Mutations in a Helical Minibinder for a DUF86 Protein

A tryptophan offered its broad aromatic face at one end of the binding site on the target, a DUF86 domain-containing protein from Coriobacteriia. The rest of the site was largely helical, mixing hydrophobic and polar side chains. Every structure and outcome described here came from computational prediction, and none was measured in a laboratory.

Target sequence: MGSELLSYVREYGITANKIMSDHVVQWTLATPLYNIGEQVHHLSSELKEANPDIPWFKIAGMRHRLVHDYESTNWMIVAQTVLEDIPAFLQDIEHVVLPRSPEE

Starting 81-residue minibinder: PEDRKEQIEILMEILKELKEIAFIVVIQVIKQIKKNNGGGGGGDDDDFAEALEELLEKLAKFFKIIERIKKRLKKQWKKEN

The two are predicted to dock like this:
């Protein structure tokens, strides 16, 4: 399982890295990062206040940092945020968003 | 009563956007690792392979978690109808 995924992403990742310049990366990331920031803005204050451990400000600001501070970006930190921190926080949100009883 | 249906939809859109950037972020990490190692004395294939394996395990875990959250949010979204 892991070795098949490793081979697939290794092949795709090497090819894309060889083609993508930093400007292409910035343009490709700009739209999804903008959308994430807008969606975080549209989340209710109640949901965000119920989840104070989630760095809503940091998540919403990723586009600005990656567009304006690209040269100083530490991609290991970005990967930690995107691949681990945000998904872990979203799992915790399940308890806030989903605790509504179906007994209504 | 708050619009739980809209909040669920917003969260599902955030998950969709995270999936779109996950591969790009992984590629940039690989590029950063090669840049750091290349400056020091060329690549040790074992060190690169170990770092890549750890990254891909995180990516695999990411997709499993995202799919689980998406399924739960979609189920809750249907209940709000």
């Amino acid at each position: 399982m892991g070795s098949e995924l490793l081979s697939y992403v290794r092949e795709y990742g090497i090819t894309a890295n060889k083609i993508m310049s930093d400007h292409v990366v910035q343009w490709t990331l700009a739209t999804p990062l903008y959308n994430i920031g807008e969606q975080v803005h549209h989340l209710s204050s109640e949901l965000k206040e119920a989840n104070p451990d989630i760095p809503w400000f940091k998540i919403a600001g990723m586009r600005h940092r990656l567009v304006h501070d690209y040269e100083s970006t530490n991609w290991m930190i970005v990967a930690q945020t995107v691949l681990e921190d945000i998904p872990a926080f979203l799992q915790d949100i399940e308890h806030v968003v989903l605790p509504r009883s179906p007994e209504e | 009563p708050e619009d739980r249906k809209e909040q669920i939809e917003i969260l599902m859109e955030i998950l969709k956007e995270l999936k779109e950037i996950a591969f790009i972020v992984v590629i940039q990490v690989i590029k950063q690792i090669k840049k750091n190692n290349g400056g020091g004395g060329g690549g040790d294939d074992d060190d690169f392979a170990e770092a890549l394996e750890e990254l891909l395990e995180k990516l695999a875990k990411f997709f499993k978690i995202i799919e689980r959250i998406k399924k739960r949010l979609k189920k809750q979204w249907k209940k709000e109808n």

The binder's first helix ran from target Arg100, past Leu43 and Ile36, to that tryptophan, Trp75. Its second helix lay against target Val9, Pro87 and Leu90. Each candidate was made from, and compared with, the baseline, meaning the best design so far.

(1) The first candidate combined I8S and K58L. Binder Ile8, in the first helix, had packed against target Val97, while Lys58, in the second, formed a salt bridge with target Glu84. In this variant, the binder's predicted hold on the target was essentially unchanged, and the baseline stood. The pose shifted, leaving Ser8 and Leu58 only grazing target Leu98 and Leu5, respectively. Neither original contact appeared indispensable.

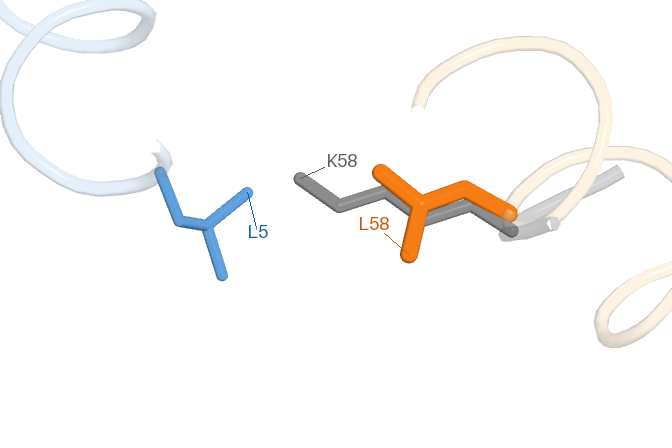
K58L near target Leu5, with the old binder laid onto the new pose, the old side chain gray, the new one orange and target residues blue. Here and below, any dashes link polar atoms that lie close in one sampled model; the text follows the consensus of the predictions, so the two can differ.

(2) R4L was paired with Q28N, toward opposite ends of the first helix. Binder Arg4 had rested against the like-charged target Arg100, and Gln28 against target Val25 and Trp75. Here the pair kept predicted binding about steady and was not retained. Leu4 packed against target Leu98 and Arg100, while Asn28 kept glutamine's partners. Any relief of charge repulsion brought no evident net benefit.

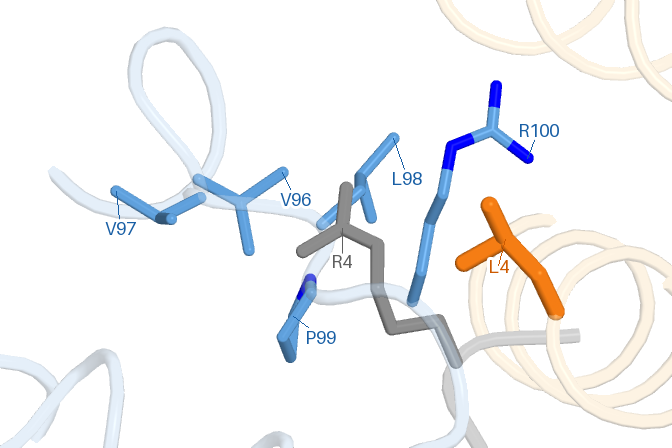
R4L beside the target segment from Val96 to Arg100.

(3) K79Y replaced a lysine near the end of the second helix that had no consistent target contact. Benchmarked against the baseline, the variant ranked about equally for predicted binding and was set aside. Tyr79 only brushed target Arg100, probably too lightly for its ring to contribute.

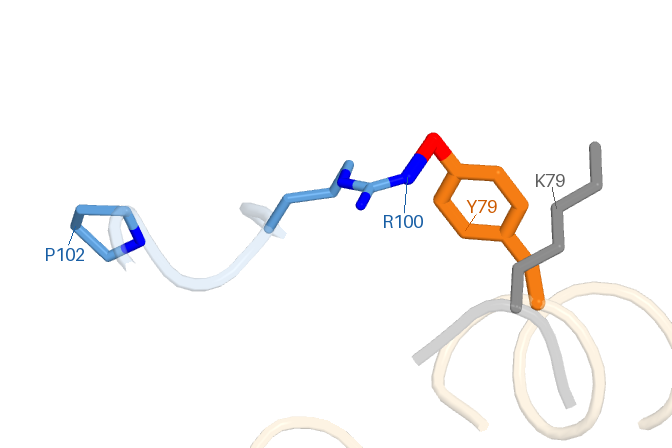
K79Y with target Arg100 and Pro102.

(4) Q32E placed a negative charge late in the first helix. Binder Gln32 had packed against target Trp75 and hydrogen-bonded to its backbone and to target Asn74. The variant's modelled hold on the target was stronger, and it became the baseline. Glu32 kept the packing but lost the hydrogen bonds, while binder Phe23, Val26 and Ile27 gained contacts with target Tyr8, Leu83 and Met20, respectively. Better seating of the helix may have helped, although the contacts at position 32 did not themselves explain the gain.

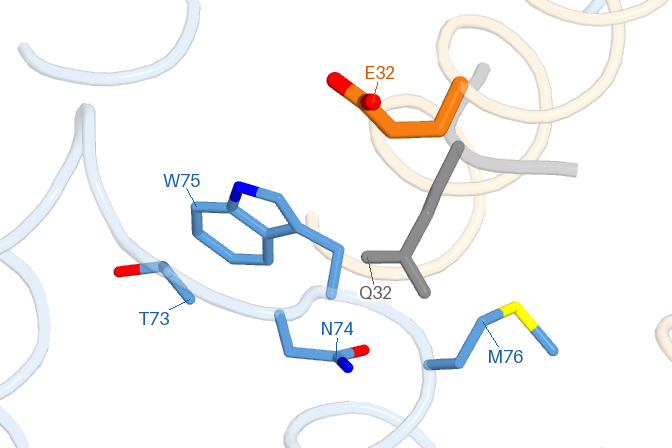
Q32E beside target Thr73, Asn74, Trp75 and Met76.

(5) I10L was combined with A51E. Binder Ile10, in the first helix, had packed against target Gln39, His42 and Leu43, whereas Ala51, in the second, made no lasting contact. Here the mutations left computed binding roughly level, and neither was kept. Leu10 met the same residues and Glu51 stayed clear of the target, suggesting that a hydrophobic side chain of equal size served equally well at position 10.

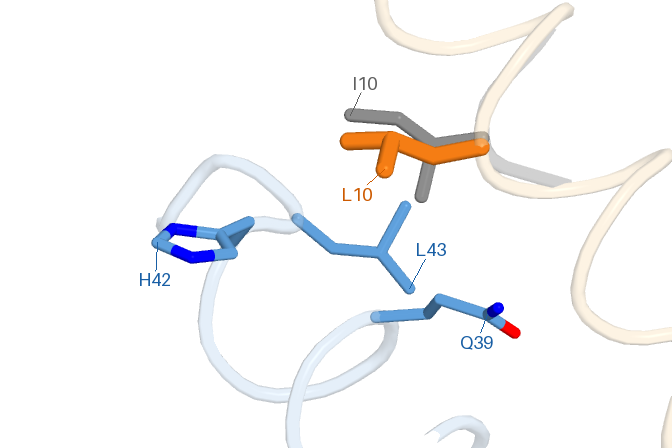
I10L against target Gln39, His42 and Leu43.

(6) I66V shortened a second-helix side chain that had packed against target Pro87. Compared with the baseline, the variant ranked lower for predicted binding and was discarded. Val66 made no steady contact, and binder Gln7 lost its hydrogen bond to the backbone of target Ser44. Isoleucine's extra carbon probably supplied the reach needed to meet the target.

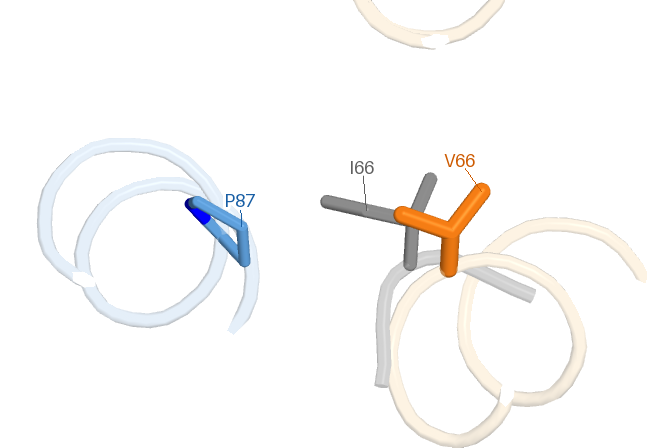
I66V near target Pro87.

(7) I10T introduced a hydroxyl where binder Ile10 lay against target Gln39, His42 and Leu43. In this variant the predicted hold was weaker, so Ile10 remained. Thr10 touched the same residues, but binder Ile14 lost contact with target Ile36. Since leucine had been tolerated, the smaller, more polar threonine probably covered this patch less effectively.

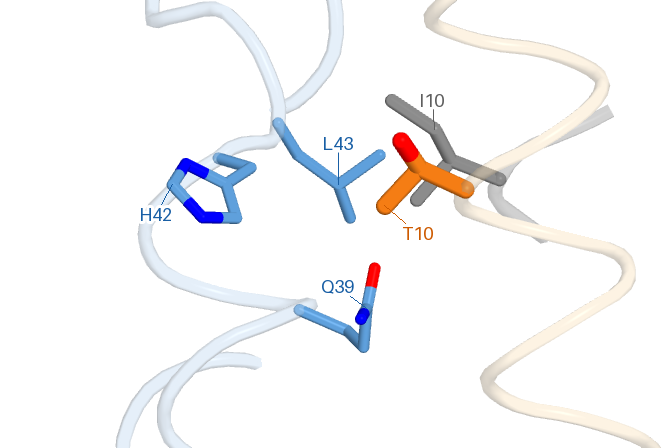
I10T against target Gln39, His42 and Leu43.

(8) K58E reversed the charge of the binder lysine that had formed a salt bridge with target Glu84. Here the mutation left expected binding about the same, and the baseline stood. The pose shifted, with Glu58 making only glancing contact with target Met1. As in the first candidate, the binder seemed able to compensate for the missing bridge by settling differently.

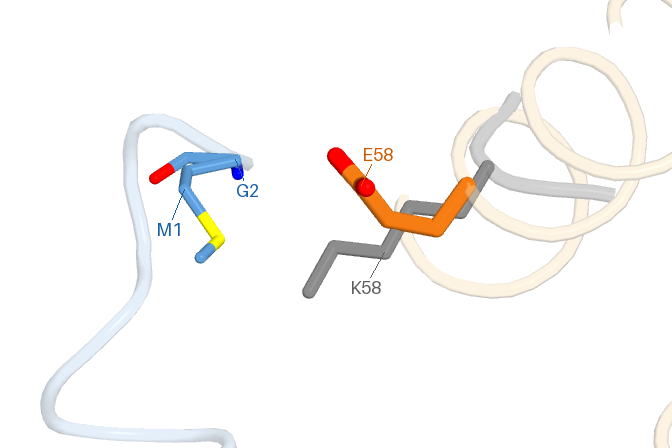
K58E near target Met1 and Gly2, with the old binder laid onto the new pose.

(9) L11Q and F62W altered both helices. Binder Leu11 had packed among target Leu43, Leu47 and Ile93, and Phe62 against target Leu83 and Pro87. Benchmarked against the baseline, the variant ranked far lower for predicted binding and was dropped. The prediction yielded no reliable arrangement from which to read contacts. A polar amide in a hydrophobic pocket, crowding by the larger ring, or both could have been responsible.

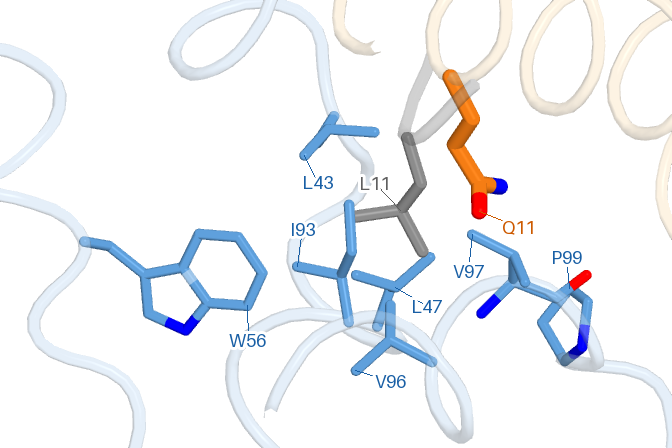
L11Q with target residues including Leu43, Leu47, Trp56 and Ile93.

(10) E20L was paired with Q28N in the first helix. Binder Glu20 had just reached target Pro32, while Gln28 packed against target Val25 and Trp75 and, in this baseline, hydrogen-bonded to target Tyr70. The variant's computed hold was weaker, and it was not retained. Leu20 packed against target Pro32, but Asn28 kept only Trp75. Asparagine's shorter reach may have mattered, although Q28N had been tolerated in the second candidate and E20L was never tested alone.

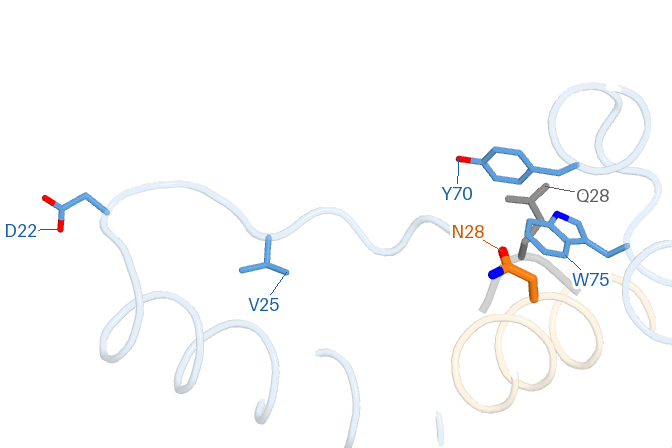
Q28N with target Asp22, Val25, Tyr70 and Trp75.

(11) R4L was next tested alone. In this baseline, binder Arg4 packed against target Leu98 and formed a salt bridge with target Glu104. Here the mutation lowered predicted binding, so Arg4 stayed. Leu4 packed against target Leu98 and Arg100 but could not replace the bridge. Arg4 had lacked that bridge in the starting design, which might explain why replacing it in the second candidate had cost nothing apparent.

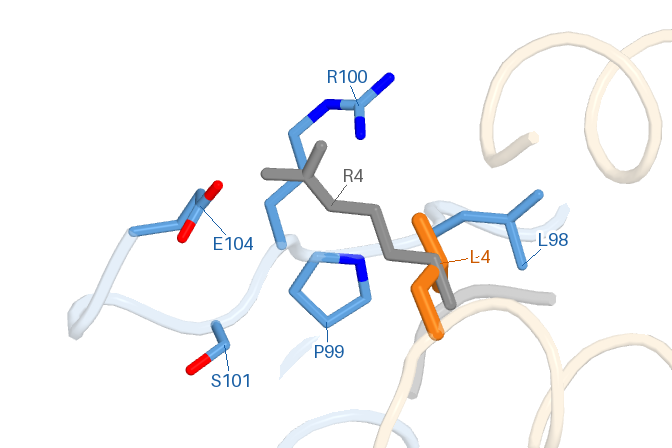
R4L beside target Leu98, Pro99, Arg100, Ser101 and Glu104.

(12) L56M replaced a second-helix leucine that had packed against target Val9 and Arg10. Set against the baseline, the variant ranked about equally for modelled binding and was not adopted. Met56 kept only the Val9 contact, which suggested that either hydrophobic side chain could cover that valine adequately.

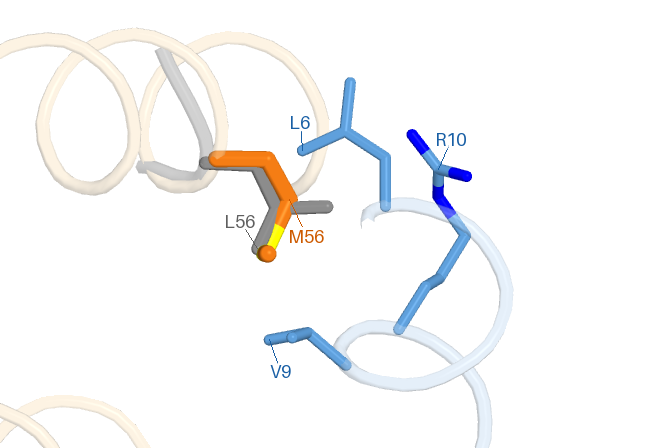
L56M with target Leu6, Val9 and Arg10.

(13) F62G removed the binder ring that had packed against target Leu83 and Pro87. In this variant the predicted hold was essentially unchanged, and the baseline stood. Gly62 scarcely reached target Leu90, but the pose shifted, bringing binder Leu11, Ile14 and Leu15 against target Trp56, Ile93 and Leu90, respectively. This repacking may have offset the missing ring.

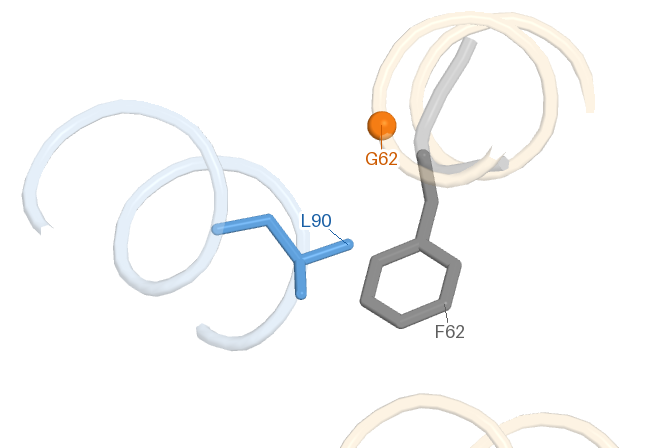
F62G near target Leu90, with the old binder laid onto the new pose.

(14) Q7L and K34V replaced polar residues near either end of the first helix. Binder Gln7 had packed against target Leu43 and Ser44, hydrogen-bonding to the serine's side chain and backbone, while Lys34 touched target Asn17. Here the pair reduced expected binding and was discarded. Leu7 moved to target Leu47 and Val97, and Val34 met target Gly13. Leucine's inability to form those hydrogen bonds was a plausible cost, but the mutations were not separated.

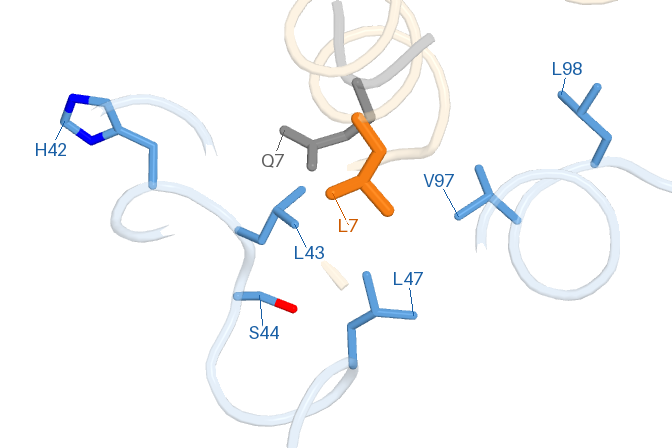
Q7L with target residues including Leu43, Ser44, Leu47 and Val97.

(15) Q7D was combined with I8M. Binder Gln7 had packed against target Leu43 and hydrogen-bonded to target Ser44, and Ile8 had rested against target Leu98. Benchmarked against the baseline, the variant ranked far lower for predicted binding and was dropped. Asp7 preserved the hydrogen bonds, so these alone were not sufficient. Met8 had no stable contact, and binder Asp3 approached the like-charged target Glu46. Added negative charge beside hydrophobic residues, lost packing, or both may have contributed.

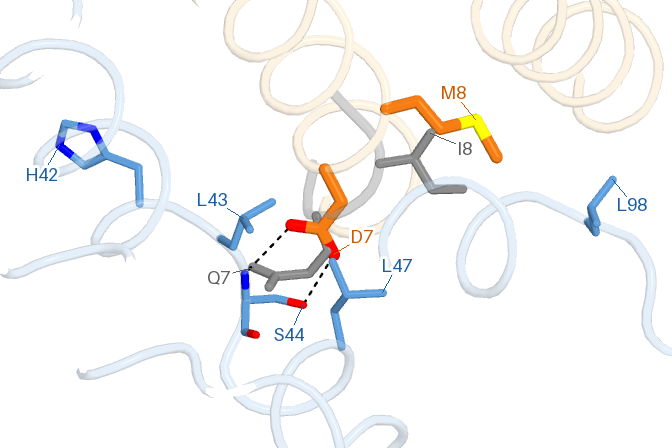
Q7D and I8M with target His42, Leu43, Ser44, Leu47 and Leu98.

(16) D3Q was paired with F62V. Binder Asp3, early in the first helix, had made no consistent contact, while Phe62 packed against target Leu83 and Pro87. The variant's predicted hold was stronger, and it became the baseline. Gln3 only skimmed target Ser101, whereas Val62 packed against target Ile86, Pro87 and Leu90, and binder Leu18 also gained Leu90. Valine may have suited this hollow by needing less room than an aromatic ring while supplying packing that glycine lacked. Removing the charge at position 3 could also have helped, so neither mutation could be credited alone.

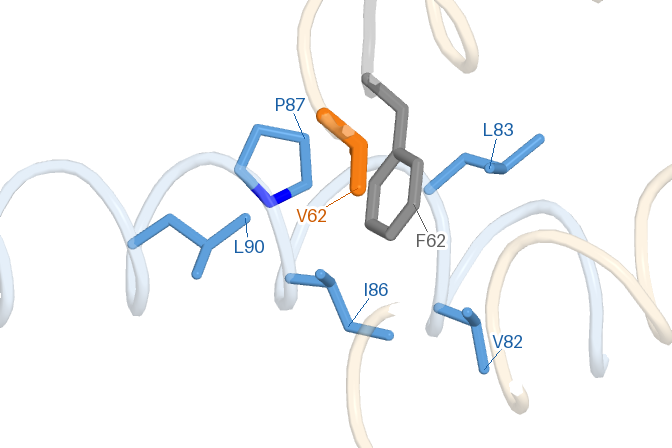
F62V with target Val82, Leu83, Ile86, Pro87 and Leu90.

That last candidate, carrying D3Q, Q32E and F62V, was the best overall. It ranked far above the starting design for predicted binding, and its interface was modelled with confidence.

Final sequence: PEQRKEQIEILMEILKELKEIAFIVVIQVIKEIKKNNGGGGGGDDDDFAEALEELLEKLAKVFKIIERIKKRLKKQWKKEN

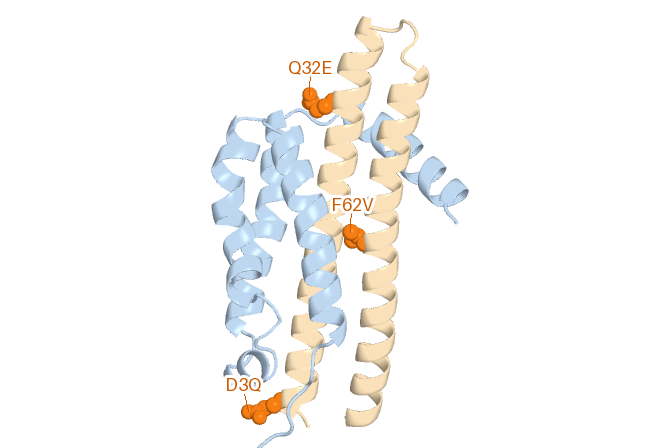
The whole final complex, with the target pale blue, the binder pale orange and side chains that differ from the start as orange spheres.

Overall, the predictions favored a hydrophobic stripe along the binder's first helix, where Leu11, Ile14, Leu18, Ile21 and Val25 covered a target surface including Leu43, Val40, Ile36, Leu29 and Val82. Most of these binder positions were never mutated, so their importance was inferred from contacts. Position 10 suited isoleucine or leucine against target Gln39, His42 and Leu43. On the second helix, the best design placed a compact valine at 62 and the longer isoleucine at 66, both against target Leu90, while position 56 accepted leucine or methionine over target Val9.

Around this core, the predictions favored keeping binder Arg4 near target Leu98, Gln7 at target Ser44, and Gln28 and Glu32 against target Trp75. The salt bridge from binder position 58 appeared dispensable. They argued against threonine at 10, valine at 66 and, with Glu32 present, leucine at 4. On the less certain evidence of paired mutations, they also discouraged leucine or aspartate at 7, a polar residue at 11 and tryptophan at 62.